Nanobody edits against a DUF1292 domain-containing protein

Target, a DUF1292 domain-containing protein from Erysipelotrichales (possibly one domain of it): MKKLQSITMDGEEFLVIGIFTVEEKDYIALVKDKNIYLYQYQGHKDGTFEAFDIEDDDEFAAVVQEFEYIESNQLWDE

Starting nanobody (VHH): DVQLQESGGGLVQAGGSLRLSCAASGSTSNFRIRGWWRQAPGKEREFVARITRSGVTELADSVKGRFTISIDSAENTLALQMNRLKPEDTAVYYCFAWSKGQYWGQGTQVTVSS

Structure prediction before any mutation:
Amino acid sequence: MKKLQSITMDGEEFLVIGIFTVEEKDYIALVKDKNIYLYQYQGHKDGTFEAFDIEDDDEFAAVVQEFEYIESNQLWDE
Amino acid sequence: DVQLQESGGGLVQAGGSLRLSCAASGSTSNFRIRGWWRQAPGKEREFVARITRSGVTELADSVKGRFTISIDSAENTLALQMNRLKPEDTAVYYCFAWSKGQYWGQGTQVTVSS
């Protein structure tokens, strides 16, 4: 297993599983204490990024479906 | 920290029925998606069913027409009604929930004998 990068959000440390695209938007999958979290992701040229809650439930369900597909088929690119 | 616990598993003859339940150790008001996965010995995990908090469901093709996923409003628990069980349904069944994060249960064994 490759080493995962860590990031800090709102004072909490997460490990990055990966970044993926659903319907032309990017999302980031994070893990903390064995729990997986999904956020909308916007990266910037200076290496910073923004993460947003996925507020629409239909959007969230589609993102979950793609995350589960990637996990089940071991399709993470890094 | 939310913890999920499955119940209702057991041994049943082919053609029989079981009802699985999943309870949460905390508030469920933020759960956006709840559902079930299963894993048979020597196989990868398999999606079974999910339900959104608005009531939209999806089931795997292998269980459509036989399984029903629901939220029991009286007990605020996730349920999986499994009818016309086949030996191929034998697996450990895991409940899961999504809010901002994903939570999994410990699993409950379902064994379907021929």

The site on the target combined an acidic helical face, from Asp57 to Ser72, with a strand from Asn35 to Tyr39 and a loop around Ile54 to Asp56. Target Ile36, Leu38, Phe60, Val64 and Phe67 formed a hydrophobic patch. The starting nanobody reached the loop and helix with CDR1, the helix with CDR2 and framework Trp37, and the strand and patch with CDR3.

Numbering is sequential along each chain and follows no antibody scheme, and residues not marked as the target's are the nanobody's. All structures and binding outcomes here were computed, and none was measured.

1. The first mutant combined Ser99→Phe and Lys100→Ile in CDR3. Ser99 had only grazed target Phe60, while Lys100 had formed a salt bridge with target Asp53. Relative to the starting sequence, predicted affinity was sharply lowered. No reliable pose emerged, so the cause could have been the added bulk, the lost charge or both. The starting sequence remained the working design.

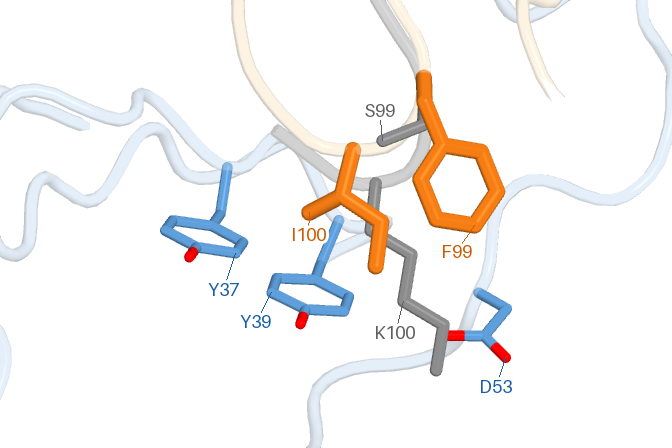
Lys100→Ile and Ser99→Phe near target Tyr37, Tyr39 and Asp53, with old side chains in gray, new ones in orange and target residues in blue. Dashes in these pictures mark polar contacts in a single prediction; the text counts only contacts that most of the models share.

2. Gln102→Arg changed a CDR3 residue whose backbone hydrogen-bonded to that of target Ile36. It amounted to a large upgrade to predicted binding. Arg102 kept the backbone bond, packed against target Ile36 and formed a salt bridge with target Glu71, while Trp98 gained a hydrogen bond to target Glu68. A long, positive side chain probably suited a position within reach of both the strand and the acidic helix. This mutant became the working design.

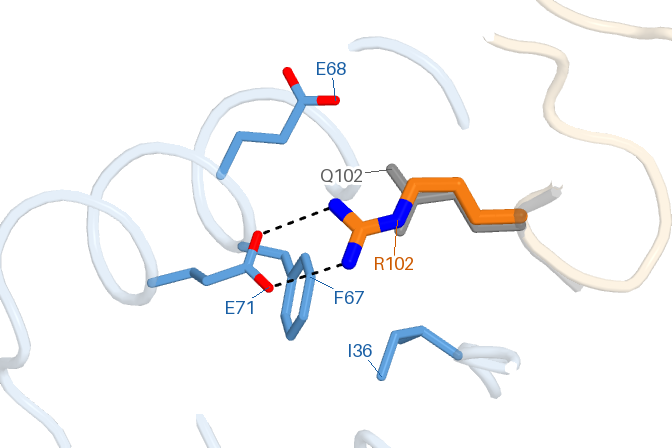
Gln102→Arg with target Ile36, Phe67, Glu68 and Glu71.

3. Arg32→Leu and Gly101→Tyr were evaluated together. In CDR1, Arg32 had hydrogen-bonded to the backbone of target Ile54, Glu55 and Asp56, paired with target Asp57 and rested on target Phe60. Gly101 had lightly touched target Ile36 and Tyr37. The mutant was predicted to bind far more weakly than the working design and was dropped. It could not be placed with confidence. Leucine cannot make arginine's polar contacts, though crowding by the tyrosine may also have mattered.

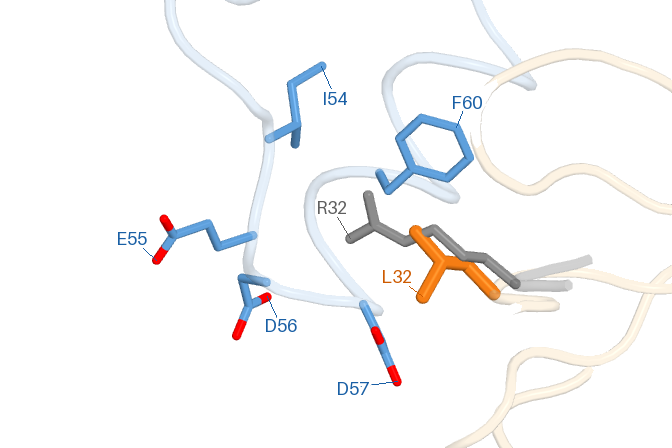
Arg32→Leu with target Ile54, Glu55, Asp56, Asp57 and Phe60.

4. Trp98→Phe came with Arg102→Met. Trp98 had covered the hydrophobic patch and bonded to target Glu68, and Arg102 had engaged target Ile36 and Glu71. Set against the working design, the mutant's modelled binding was far inferior, and it was discarded. There was no dependable pose to inspect. Phenylalanine is smaller than tryptophan and lacks its hydrogen-bond donor, and methionine is uncharged, so either edit could have been costly.

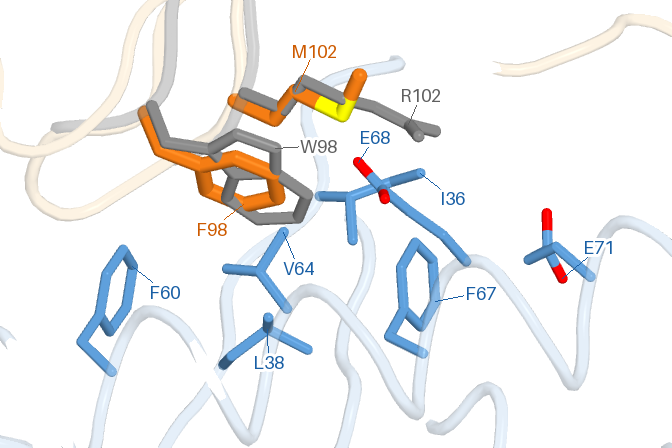
Trp98→Phe and Arg102→Met with target Ile36, Leu38, Phe60, Val64, Phe67, Glu68 and Glu71.

5. Arg53→Lys in CDR2 was paired with Gly101→Gln. Arg53 had lain against target Asp57 in a salt bridge, and Gly101 had skimmed the target strand. The predicted outcome was a loss of affinity, so neither edit was kept. Lys53 hardly reached target Asp57. Gln101 packed against target Asn35 and Tyr37 and hydrogen-bonded to the latter, while Tyr103 lost its contact with target Asn35. The new strand contacts apparently did not repay these losses.

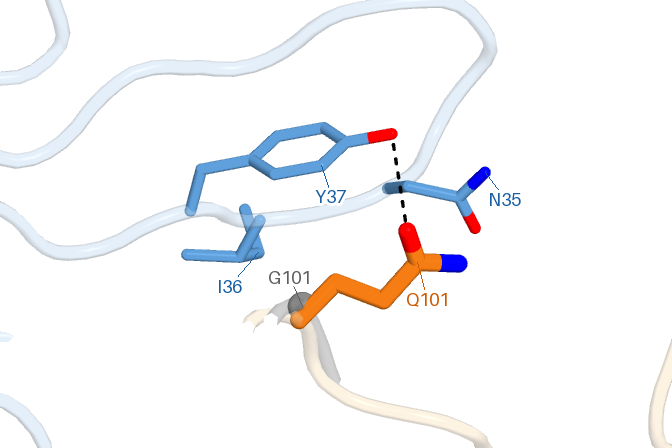
Gly101→Gln with target Asn35, Ile36 and Tyr37.

6. The next mutant carried Arg32→Asn and Thr52→Ile. Arg32 had held the target loop, and Thr52 in CDR2 had just brushed target Ala61. Computed affinity fell far below that of the working design, which was retained. Asn32 hydrogen-bonded to target Asp57 and still met target Phe60, and Ile52 leaned on target Asp58. Trp37 lost its packing with target Glu68, as did Arg102 with target Ile36. Losing Arg32's loop bonds and salt bridge was a likely cause, although the edits were not separated.

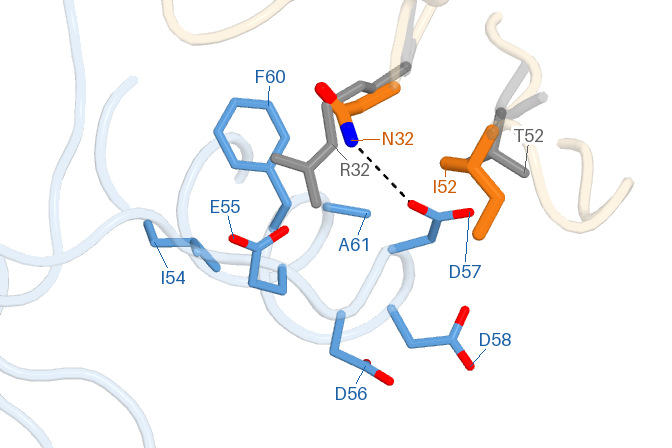
Arg32→Asn and Thr52→Ile with target Ile54 through Asp58, Phe60 and Ala61.

7. Lys100→Pro and Gly101→Ser altered neighbours in CDR3. In the working design, Lys100 lay against target Tyr37 and Gly101 made only glancing contact with the strand. The pair was a large downgrade to predicted binding and was set aside. Pro100 scarcely touched target Ile36, Tyr37 and Phe60, while Ser101 packed against target Asn35 and Tyr37. Proline removed a positive charge and may have constrained the loop unfavorably, but a cost from serine could not be excluded.

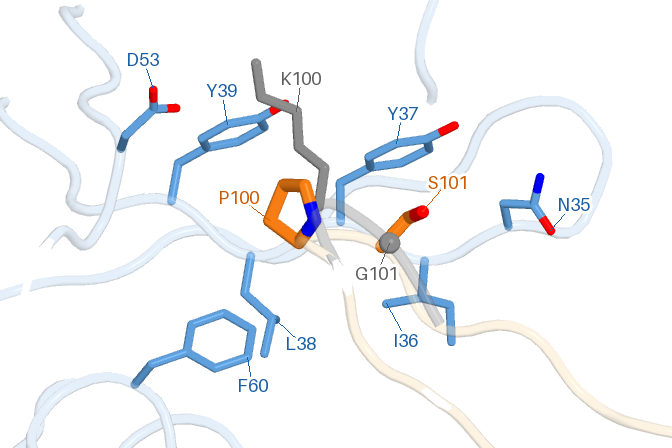
Lys100→Pro and Gly101→Ser with target Asn35 through Tyr39, Asp53 and Phe60.

8. Phe31→Ile and Gly101→Ala were evaluated next. Phe31 in CDR1 had made no lasting contact with the target, and Gly101 had grazed target Ile36 and Tyr37. This mutant was predicted to bind more strongly than the working design and replaced it. Ala101 packed against target Tyr37, Ile31 stayed off the interface, and Arg102 lost its packing with target Ile36. The added methyl group may have improved the fit to the strand, though Ile31 could have contributed indirectly.

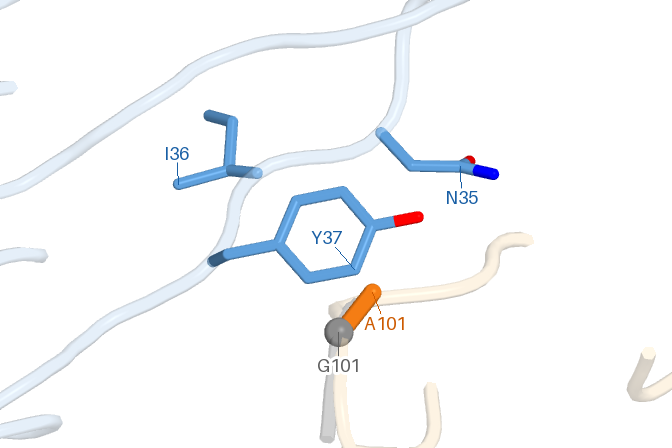
Gly101→Ala with target Asn35, Ile36 and Tyr37.

9. Ile33→Lys was combined with Ala101→Ser. Ile33 in CDR1 had sat on target Phe60, Ala61 and Val64, and Ala101 on target Tyr37. Compared with the working design, modelled binding was much poorer, and both edits were dropped. No trustworthy pose was obtained. Burying a charge against hydrophobic residues was a plausible cause, with the serine's share unknown.

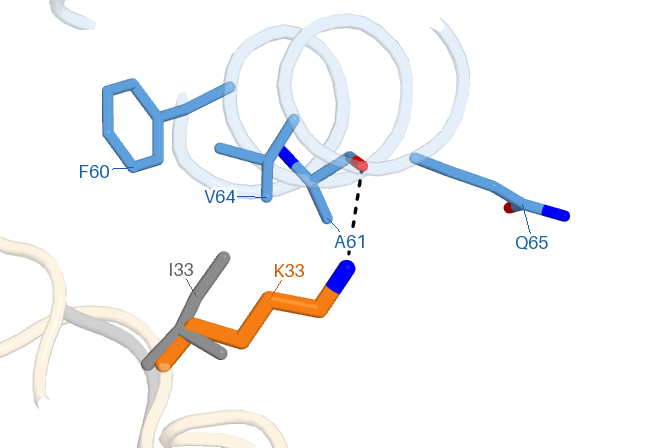
Ile33→Lys with target Phe60, Ala61, Val64 and Gln65.

10. Glu58→Asp shortened a CDR2 side chain that had only brushed target Gln65. The prediction was essentially no change in affinity. The nanobody's Asp58 made the same faint contact, suggesting that side-chain length mattered little at this edge of the site. The working design kept Glu58.

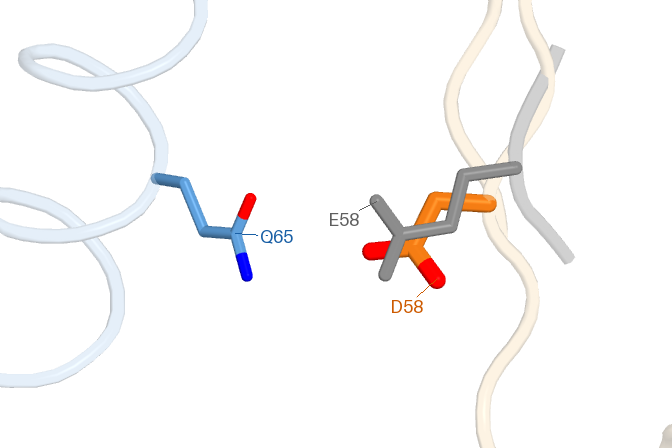
Glu58→Asp beside target Gln65.

11. Arg50→Thr replaced a CDR2 residue that had packed against and hydrogen-bonded to target Gln65, and had formed a salt bridge with target Glu68. Relative to the working design, predicted affinity was lowered, so Arg50 stayed. Thr50 kept only the hydrogen bond. Arg102 picked up packing and a salt bridge with target Glu68, and framework Arg45 paired with target Glu71, but these gains seemingly did not replace the reach and charge of Arg50.

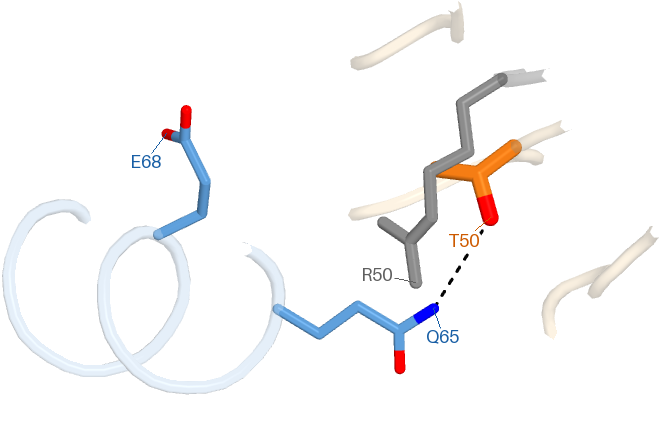
Arg50→Thr with target Gln65 and Glu68.

12. Ile33→Met exchanged the branched side chain resting on target Phe60, Ala61 and Val64 for an unbranched one. It was a roughly neutral edit for predicted binding. Met33 covered the same residues, and Arg102 regained its packing with target Ile36. The position appeared to need hydrophobic character more than one exact shape. The working design kept Ile33.

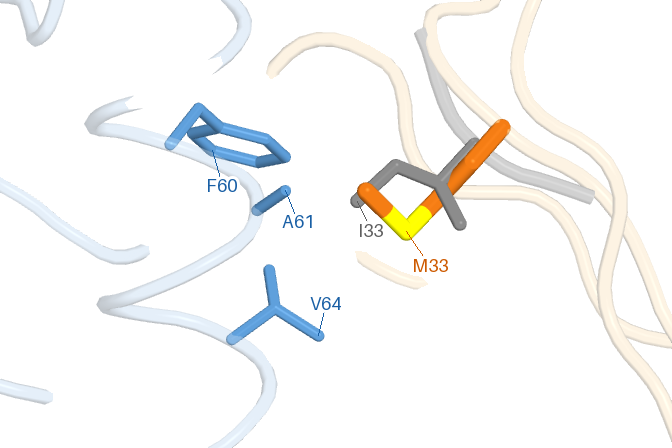
Ile33→Met with target Phe60, Ala61 and Val64.

13. Arg102→Tyr was evaluated alone. Arg102 had made a backbone hydrogen bond to target Ile36 and a salt bridge with target Glu71. The mutant was computed to bind far more weakly than the working design and was rejected. Tyr102 kept the backbone bond and packed against target Ile36, while Arg45 took over the pairing with target Glu71. This suggested that the salt bridge was most valuable when made from position 102.

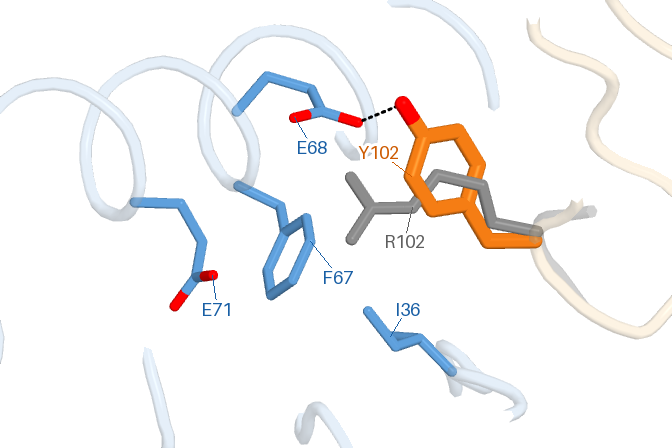
Arg102→Tyr with target Ile36, Phe67, Glu68 and Glu71.

14. Arg32→Leu and Trp98→Phe changed the residues that had gripped the target's loop and hydrophobic patch, respectively. Set against the working design, predicted binding was far inferior, and neither was carried forward. Leu32 met only target Phe60, and Phe98 no longer reached target Leu38, Phe67 or Glu68. The nanobody shifted, bringing framework Trp37, Glu44 and Arg45 onto target Tyr69, Asn73 and Ser72. Arg53's salt bridge, Ala101's packing and Arg102's backbone bond were lost. One or both original residues probably fixed the nanobody's orientation.

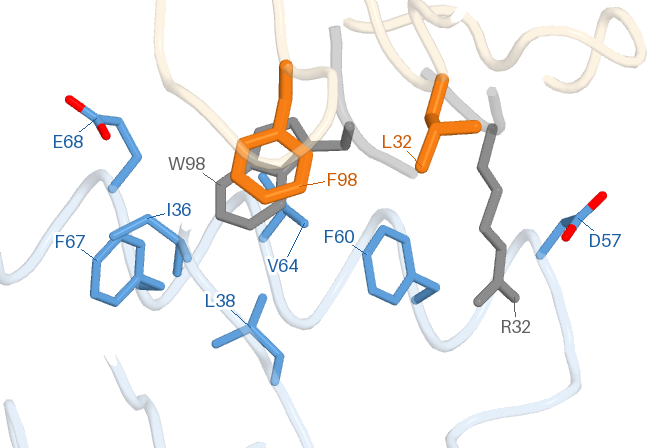
Trp98→Phe and Arg32→Leu with target Ile36, Leu38, Asp57, Phe60, Val64, Phe67 and Glu68.

15. Thr52→Asp accompanied Arg102→Met. Thr52 had skimmed target Ala61, and Arg102 had linked target Ile36 and Glu71. The predicted outcome was a large loss of affinity, leaving the working design unchanged. Asp52 found no stable partner. Met102 held target Ile36 but made no salt bridge, and Trp98 lost its bond to target Glu68. Framework Glu44, Arg45 and Phe47 gained contacts with target Gln74, Glu71 and Glu68, respectively. The missing charge at 102 probably hurt, and a new acid facing an acidic helix may have added to the cost.

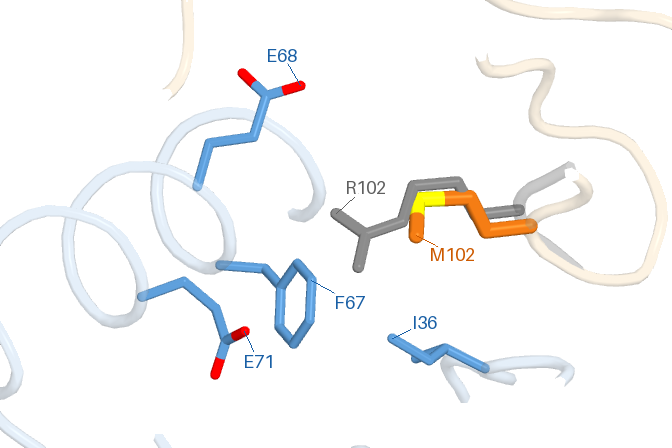
Arg102→Met with target Ile36, Phe67, Glu68 and Glu71.

16. Val56→Asp in CDR2 was tried with Ser99→Ala. Val56 had made no consistent target contact, and Ser99 had grazed target Phe60. Predicted affinity was raised, and this mutant became the working design. Ala99 touched target Phe60 just as lightly, while the nanobody's Asp56 sat near target Asp58, a pairing of like charges that would normally be unfavorable. The contacts did not explain the gain.

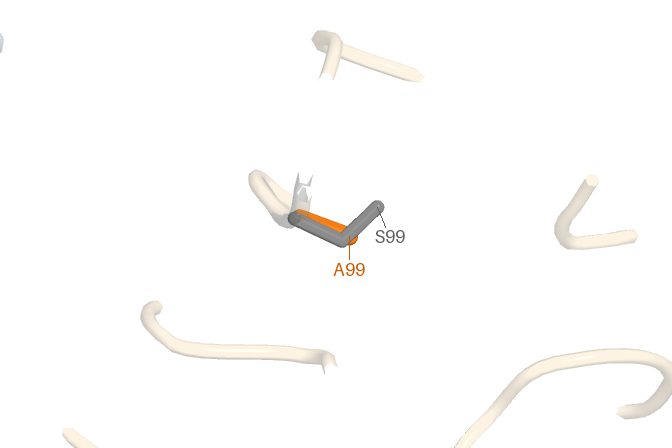
Ser99→Ala, with no target residue close enough to be drawn.

17. Phe96→Tyr and Arg102→Lys were both conservative edits in CDR3. Phe96 had hardly reached target Glu68, and Arg102 had bonded to target Ile36 and Glu71. Together they were a large downgrade to modelled binding and were dropped. Tyr96 packed against and hydrogen-bonded to target Glu68. Lys102 kept the backbone bond but paired with target Glu68 in place of target Glu71. Positive charge alone may not have sufficed at 102, although Tyr96 could have shared the blame.

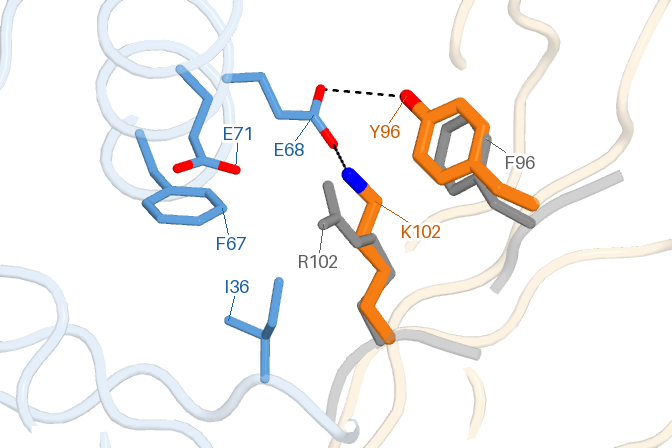
Arg102→Lys and Phe96→Tyr with target Ile36, Phe67, Glu68 and Glu71.

18. Ala101→Gly and Arg102→Met were evaluated together. Ala101 by then rested on target Asn35 and Tyr37, and Arg102 still held target Ile36 and Glu71. The mutant was predicted to bind far more weakly than the working design and was not kept. Its pose was uncertain, but the edits presumably gave up both the strand packing and the salt bridge.

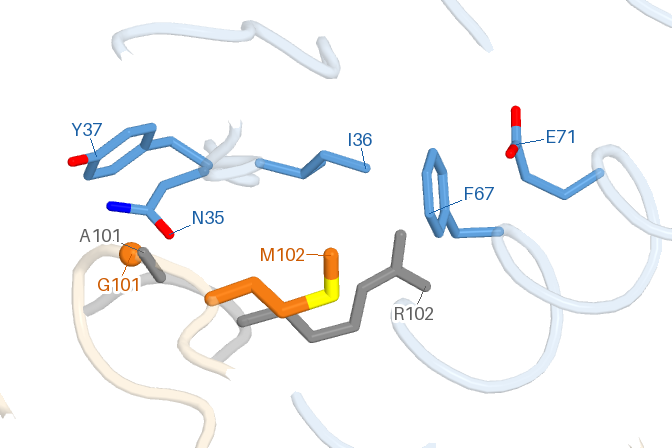
Arg102→Met and Ala101→Gly with target Asn35, Ile36, Tyr37, Phe67 and Glu71.

The best design overall was mutant 16, which carried Phe31→Ile, Val56→Asp, Ser99→Ala, Gly101→Ala and Gln102→Arg. It was predicted to bind far better than the starting nanobody, and its interface was modelled with confidence.

Final nanobody: DVQLQESGGGLVQAGGSLRLSCAASGSTSNIRIRGWWRQAPGKEREFVARITRSGDTELADSVKGRFTISIDSAENTLALQMNRLKPEDTAVYYCFAWAKARYWGQGTQVTVSS

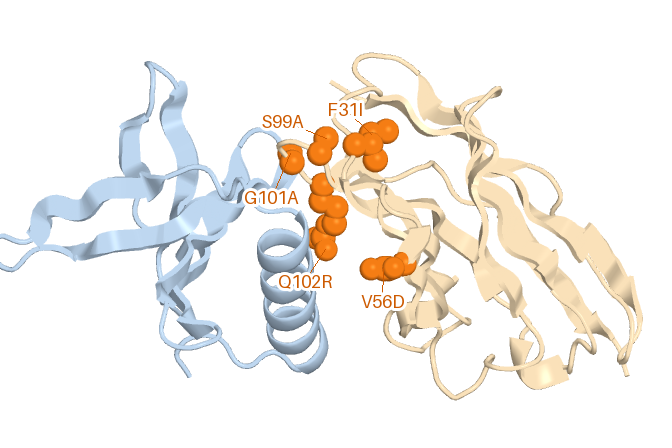
The whole final complex, with the target in pale blue, the nanobody in pale orange and the side chains that differ from the start as orange spheres.

Against this target, the predictions favored a hydrophobic center ringed by arginines. Trp98 covered the patch between strand and helix, and position 33 accepted isoleucine or methionine over target Phe60, Ala61 and Val64. The clearest preference was for arginine at 102, where it joined a backbone bond to target Ile36 with a salt bridge to target Glu71. A single edit also supported Arg50, near target Gln65 and Glu68. Support for Trp98, for Arg32 on the target loop and for Arg53 on target Asp57 came only from paired edits. Alanine at 99 and 101 appeared in improved mutants, but neither was isolated from its partner edit.

The predictions disfavored replacing any of these arginines, and even the mutants using lysine fared worse. They also went against mutants with a charge at 33, a smaller ring at 98, an aromatic residue at 99 or 101, or the loss of Lys100, though each came with a second edit. Extra contacts at the rim or from the framework did not restore predicted affinity once the main anchors were disturbed.